Nanobody variants against pyrimidine/purine nucleoside phosphorylase

A phenylalanine on one strand of the target, pyrimidine/purine nucleoside phosphorylase, marks this binding site. It belongs to a cluster of aromatic and methionine side chains, while the threonine and serine flanking it offer polar groups.

Target sequence: MSEFSGVTVVREANIYFNGAVASHTVLFPDGSKKTLGIMQPGEYTFSTGAAELMEILSGELDLQLAGETGWRRIGGGQSFEVPANSSFTMKVQTVSDYCCSFLS

Starting nanobody sequence: QLQLVESGGGLVQAGGSLRLSCTASGSLLSMGWFRQGPGKEREFVAVINLLDGSTNYVDSVKGRFTISRDNAKNTLYLQMNSLKSEDTAVYYCAAKRSSSAMAEQYWGKGTRVTVSS

All structures and binding effects here are computed rather than measured, so they may be mistaken. Residues are numbered sequentially along each chain, with no antibody numbering scheme. The phenylalanine is target F46, and the nanobody reaches it with CDR3, its third binding loop. Each mutant is made from and compared with the running best, initially the starting design.

1. What happens when N49G and S99N together replace binder residues that only graze the target, N49 at target N85 and S99 at target G49 and E52? Result: The modelled interface deteriorates, and the starting design stays. The mutant has no reliable placement on the target. Glycine may loosen CDR2, or asparagine may crowd CDR3, but their effects cannot be separated.

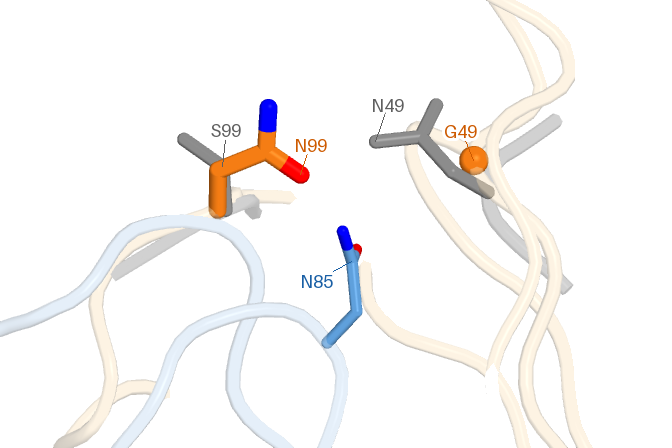
N49G and S99N are shown with target N85, with old side chains in gray, new ones in orange and target residues in blue. Throughout, dashed lines are the polar contacts of just the one model drawn; the text counts only contacts that most of the models share.

2. Binder Q105, late in CDR3, lies against target F46 and S47 and hydrogen-bonds to the backbone and side chain of S47. What does Q105M do? Result: It is predicted to diminish binding sharply and is set aside. No dependable bound structure emerges. Methionine cannot reproduce the amide's hydrogen bonds, which may be hard to spare in this particular sequence.

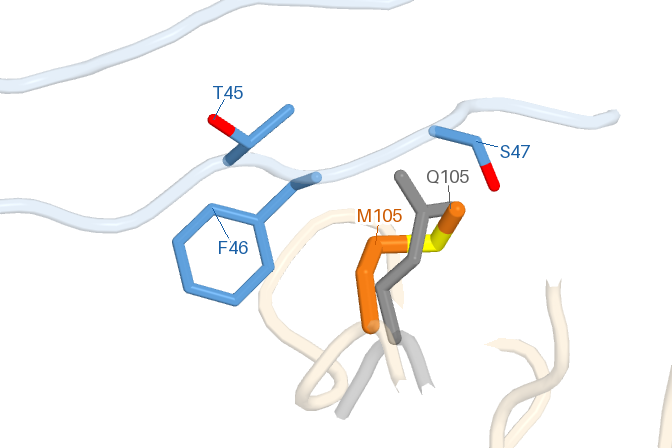
Q105M is shown with target T45, F46 and S47.

3. How does E104W fare, given that binder E104 rests on target Y16 and F17 and hydrogen-bonds to the F17 backbone? Result: The modelled interface deteriorates greatly, leaving the nanobody's position uncertain. Aromatic neighbours might seem to invite tryptophan, but its ring probably cannot replace the glutamate's polar contact with the backbone.

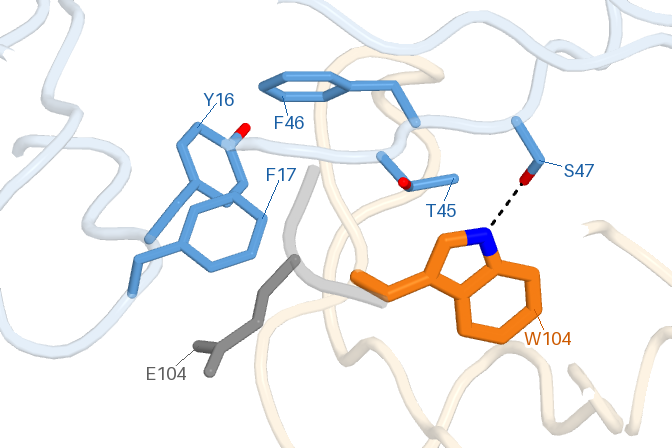
E104W appears with target Y16, F17 and T45 to S47.

4. What about E104K, which reverses the charge of that same glutamate beside target Y16 and F17? Result: This substitution is predicted to diminish binding steeply, and no trustworthy contacts can be read. Lysine is long and flexible but cannot accept a hydrogen bond, which may be what the target backbone requires.

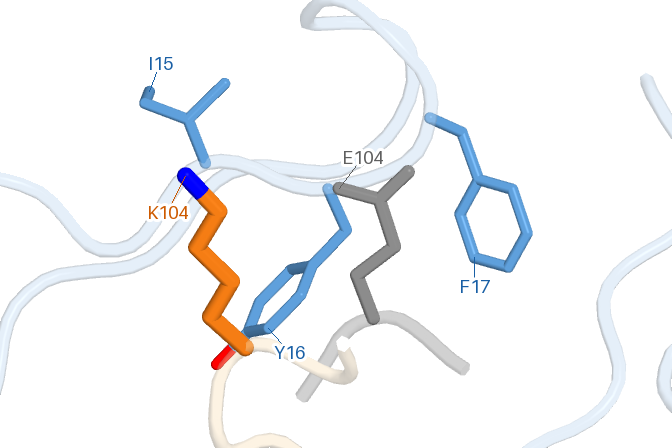
E104K is drawn with target I15, Y16 and F17.

5. Binder M102 sits among target F46, M54, F88, M90 and Y98. How does this hydrophobic pocket respond to M102F? Result: The modelled interface deteriorates severely, with no settled binding arrangement. Phenylalanine is suitably nonpolar, so the likelier difficulty is shape: a rigid ring cannot bend around its neighbours as methionine can.

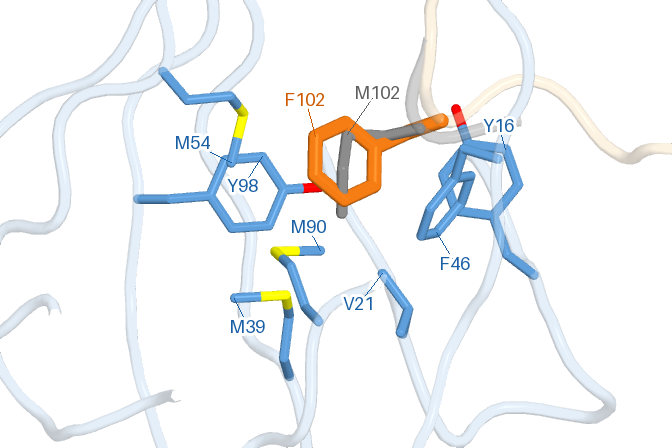
M102F is shown with target residues including F46, M54, M90 and Y98.

6. What follows from A103H, which enlarges a CDR3 alanine that touches target Y16? Result: Predicted binding diminishes greatly, and the nanobody cannot be placed with confidence. Histidine can stack with tyrosine, but this spot may have room for little more than a methyl group.

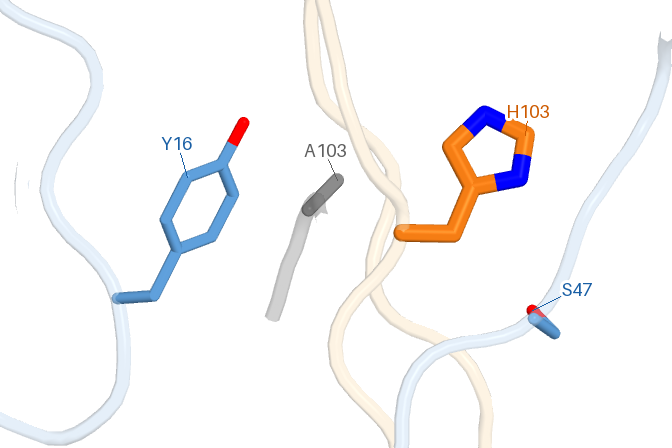
A103H appears with target Y16 and S47.

7. How does M102W fare, putting tryptophan where the binder's methionine meets target F46, M54, F88, M90 and Y98? Result: There is a large deterioration in the modelled interface, and the bound geometry is unresolved. Taken with M102F, this suggests that the pocket is too confined for an aromatic ring.

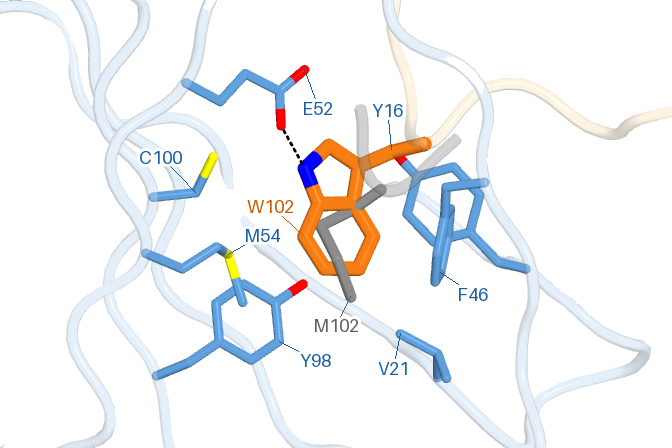
M102W is drawn with target residues including F46, E52, M54 and Y98.

8. At the end of CDR2, binder N56 leans on target N85 and hydrogen-bonds to its backbone. What is the effect of N56Y? Result: It is predicted to diminish binding strongly. No convincing complex is obtained, perhaps because tyrosine adds bulk and holds its polar group too far out to make the same bond.

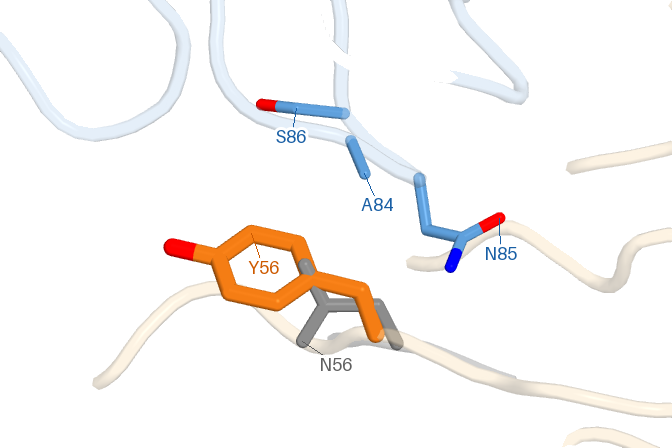
N56Y is shown with target A84, N85 and S86.

9. Binder A103 and E104 both touch target Y16, and E104 also contacts F17 and bonds to its backbone. What do A103N and E104F do together? Result: The modelled interface deteriorates badly, and the new contacts cannot be assigned. Crowding at 103 and a missing hydrogen bond at 104 are both plausible causes, but this mutant isolates neither.

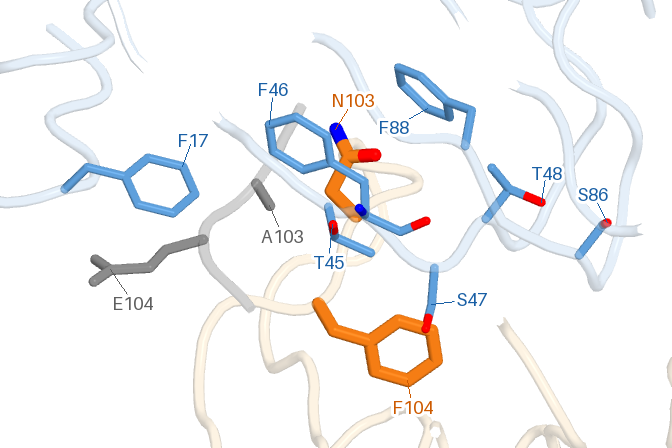
A103N and E104F are laid onto the earlier design's pose, with target residues including F17, F46 and S47.

10. Binder K96 and Q105 each contact target F46 and hydrogen-bond to the S47 backbone, with Q105 also bonding to the serine side chain. What comes of pairing K96R with Q105D? Result: The pair is predicted to diminish binding greatly, so the starting design remains the running best. The mutant's placement is unreliable. Arginine's broader tip or aspartate's shorter reach could upset the fit along this strand.

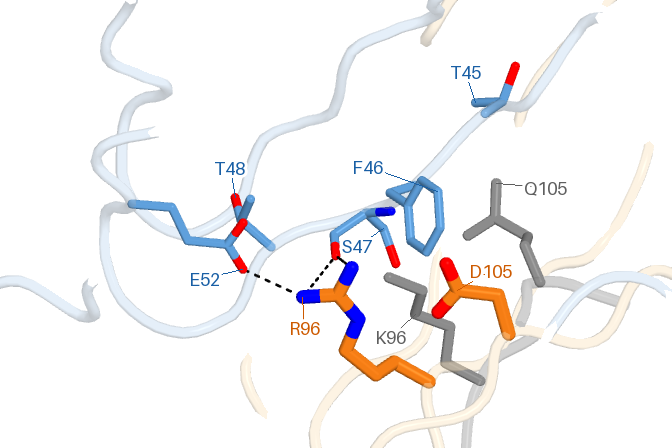
K96R and Q105D appear with target T45 to T48 and E52.

11. Binder L29, in CDR1, has no lasting target contact, and binder S100 only brushes target E52. How do L29F and S100D fare together? Result: The modelled interface improves, and this mutant becomes the running best. F29 reaches target G49, while D100 rests against target Y16 and hydrogen-bonds to it. Nearby, binder M102 gains contact with target M39, and binder A101 loses target F88. Both new side chains seem to put underused positions to work, so neither can take sole credit.

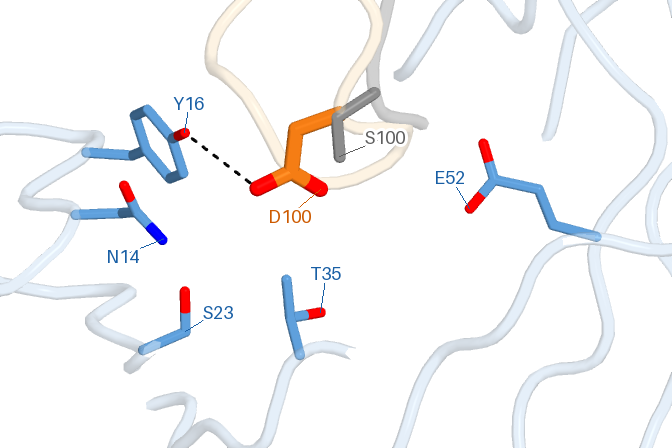
S100D is shown with target N14, Y16, S23, T35 and E52.

12. What does D100L do to the running best, whose aspartate touches and hydrogen-bonds to target Y16? Result: Predicted binding diminishes sharply, and D100 stays. No clear bound arrangement is found. Leucine branches as aspartate does but is nonpolar, which suggests that this position needs a polar group.

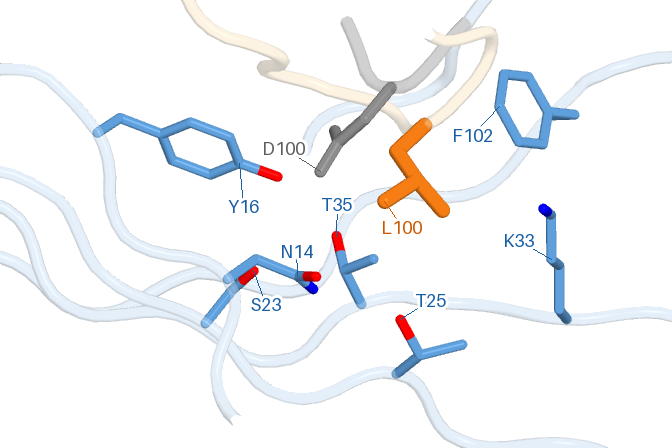
D100L is drawn with target residues including Y16, K33 and T35.

13. Binder Q105 now lies against target S47, hydrogen-bonded to its backbone and side chain. What happens with Q105S? Result: The modelled interface deteriorates, and the substitution is dropped. S105 only skims target T45, F46 and S47, although binder F34 gains contact with S47. Serine is probably too short to keep the hydrogen bonds or cover the strand.

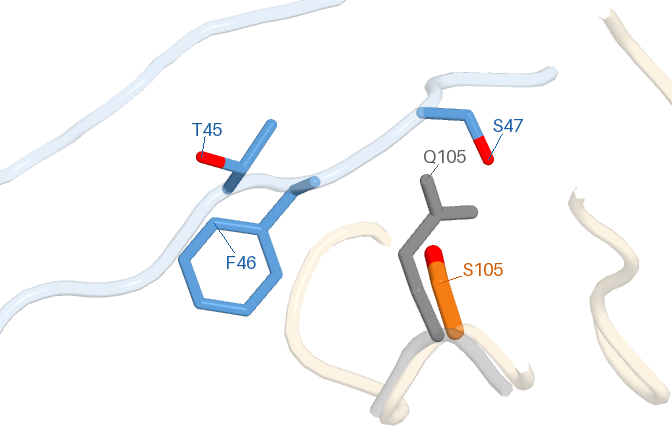
Q105S appears with target T45, F46 and S47.

14. How does E104Y fare, with the binder's glutamate still against target Y16 and F17 and bonded to the F17 backbone? Result: It is predicted to diminish binding severely, with no dependable placement. Tyrosine's hydroxyl apparently cannot stand in for the carboxylate, and its ring may be too bulky.

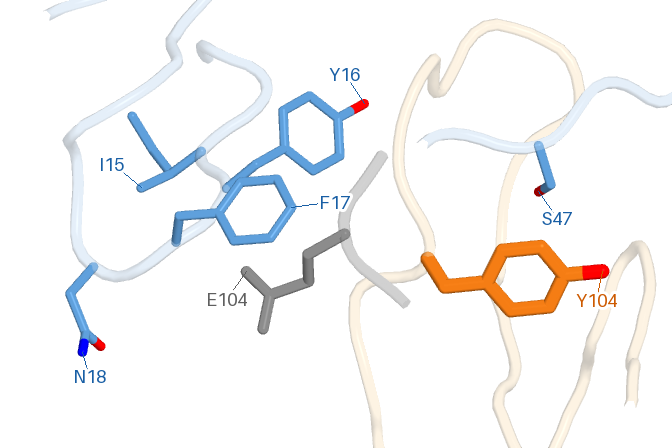
E104Y is shown with target I15 to N18 and S47.

15. What does Q105M do in the running best that carries F29 and D100, where binder Q105 touches and hydrogen-bonds to target S47? Result: The modelled interface improves greatly, making this the new running best. M105 stretches across target T45, F46 and S47, and this broader packing probably outweighs the lost hydrogen bonds. The same substitution has the opposite effect in mutant 2. F29, D100 or both may steady the nanobody enough to permit the trade, though the contacts do not establish this.

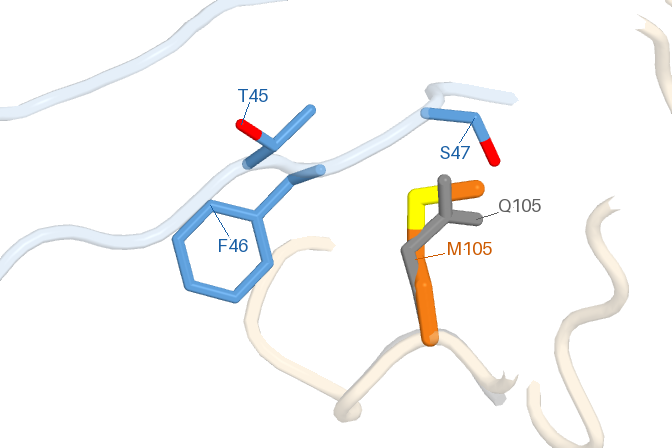
Q105M is drawn with target T45, F46 and S47.

16. Binder E104 now contacts target F17 and hydrogen-bonds to its backbone. What is the effect of E104N, a change to a shorter, neutral side chain? Result: Predicted binding diminishes greatly, so E104 stays. N104 keeps the backbone bond and touches target Y16. However, binder A101 shifts from target E52 to T48, and binder M105 loses target T45. The hydrogen bond alone thus seems insufficient, and glutamate's length or charge may help position the whole loop.

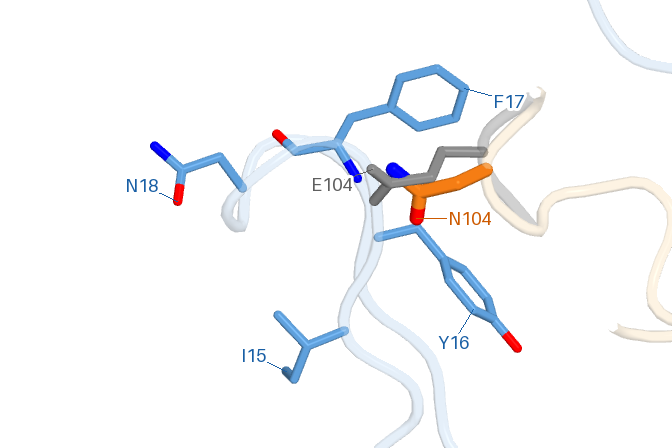
E104N appears with target I15, Y16, F17 and N18.

17. What follows from A101W, at a CDR3 alanine nestled against target E52? Result: The modelled interface deteriorates steeply, and the alanine is retained. The mutant yields no credible complex, probably because the loop runs too close to the target here to admit an indole ring.

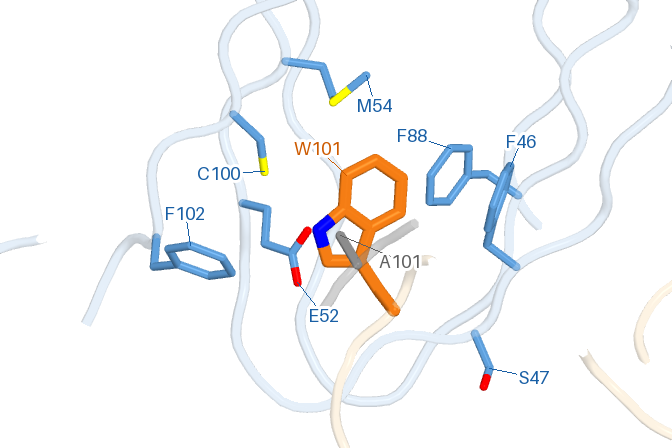
A101W is shown with target residues including F46, E52, M54 and F88.

18. Binder M102 now touches target V21, M39, F46, M54, M90 and Y98. How does M102I fare? Result: It is predicted to boost binding and joins the running best. I102 contacts target F46, M54, F88 and Y98. Binder A101 regains target F88 and a hydrogen bond from its own backbone to target E52. Binder D100 trades target Y16 for a salt bridge with target K33, while binder M105 loses target T45. The compact, branched isoleucine may seat the loop more favorably despite reaching less of the pocket.

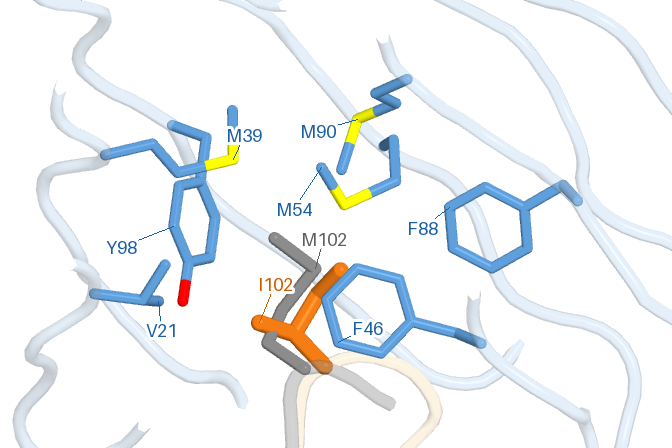
M102I is drawn with target residues including F46, M54, F88 and Y98.

19. What does N56D do, giving a negative charge to the binder residue that touches target N85 and hydrogen-bonds to its backbone? Result: The modelled interface deteriorates, and N56 stays. D56 still touches N85, but the hydrogen bond is gone. The side chains are nearly identical in shape, so asparagine's ability to donate that bond is the likely difference.

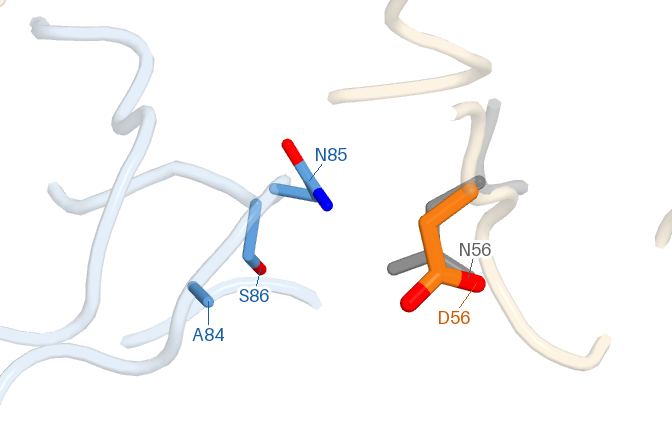
N56D appears with target A84, N85 and S86.

The best design overall is mutant 18, which differs from the start by L29F, S100D, M102I and Q105M. Together these are predicted to boost binding greatly, and the interface is modelled with confidence.

Final nanobody sequence: QLQLVESGGGLVQAGGSLRLSCTASGSLFSMGWFRQGPGKEREFVAVINLLDGSTNYVDSVKGRFTISRDNAKNTLYLQMNSLKSEDTAVYYCAAKRSSDAIAEMYWGKGTRVTVSS

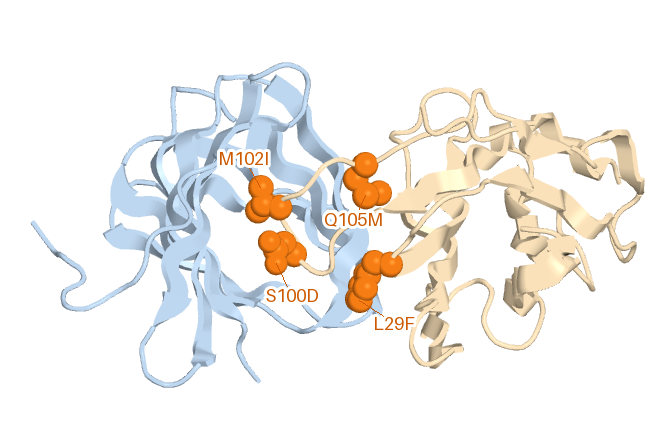
The final complex is shown with the target in pale blue, the nanobody in pale orange and the side chains that differ from the start as orange spheres.

What does this target want from a binder? The predictions favor a CDR3 that places a nonaromatic, hydrophobic side chain at 102, preferably isoleucine, among target F46, M54, F88 and Y98, with small alanines on either side at 101 and 103. They favor acidic residues around this core: aspartate at 100, within reach of target Y16 or K33, and glutamate at 104, bonded to the target F17 backbone. Methionine at 105 suits target F46 and S47 in designs that carry F29 and D100, whereas the starting sequence does far better with glutamine.

Outside CDR3, the predictions favor asparagine at 56 for the backbone of target N85. Binder F29 adds contact with target G49, though its separate worth is unknown. Binder F34, E41, F44, V47, S54 and W107 also meet the target but are never varied, and K96, which bonds to the target S47 backbone, is never varied alone.

The changes to avoid, on these predictions, are rings at binder positions 56 and 101 to 104, leucine at 100, serine at 105, aspartate at 56, and a shorter neutral or positively charged side chain at 104.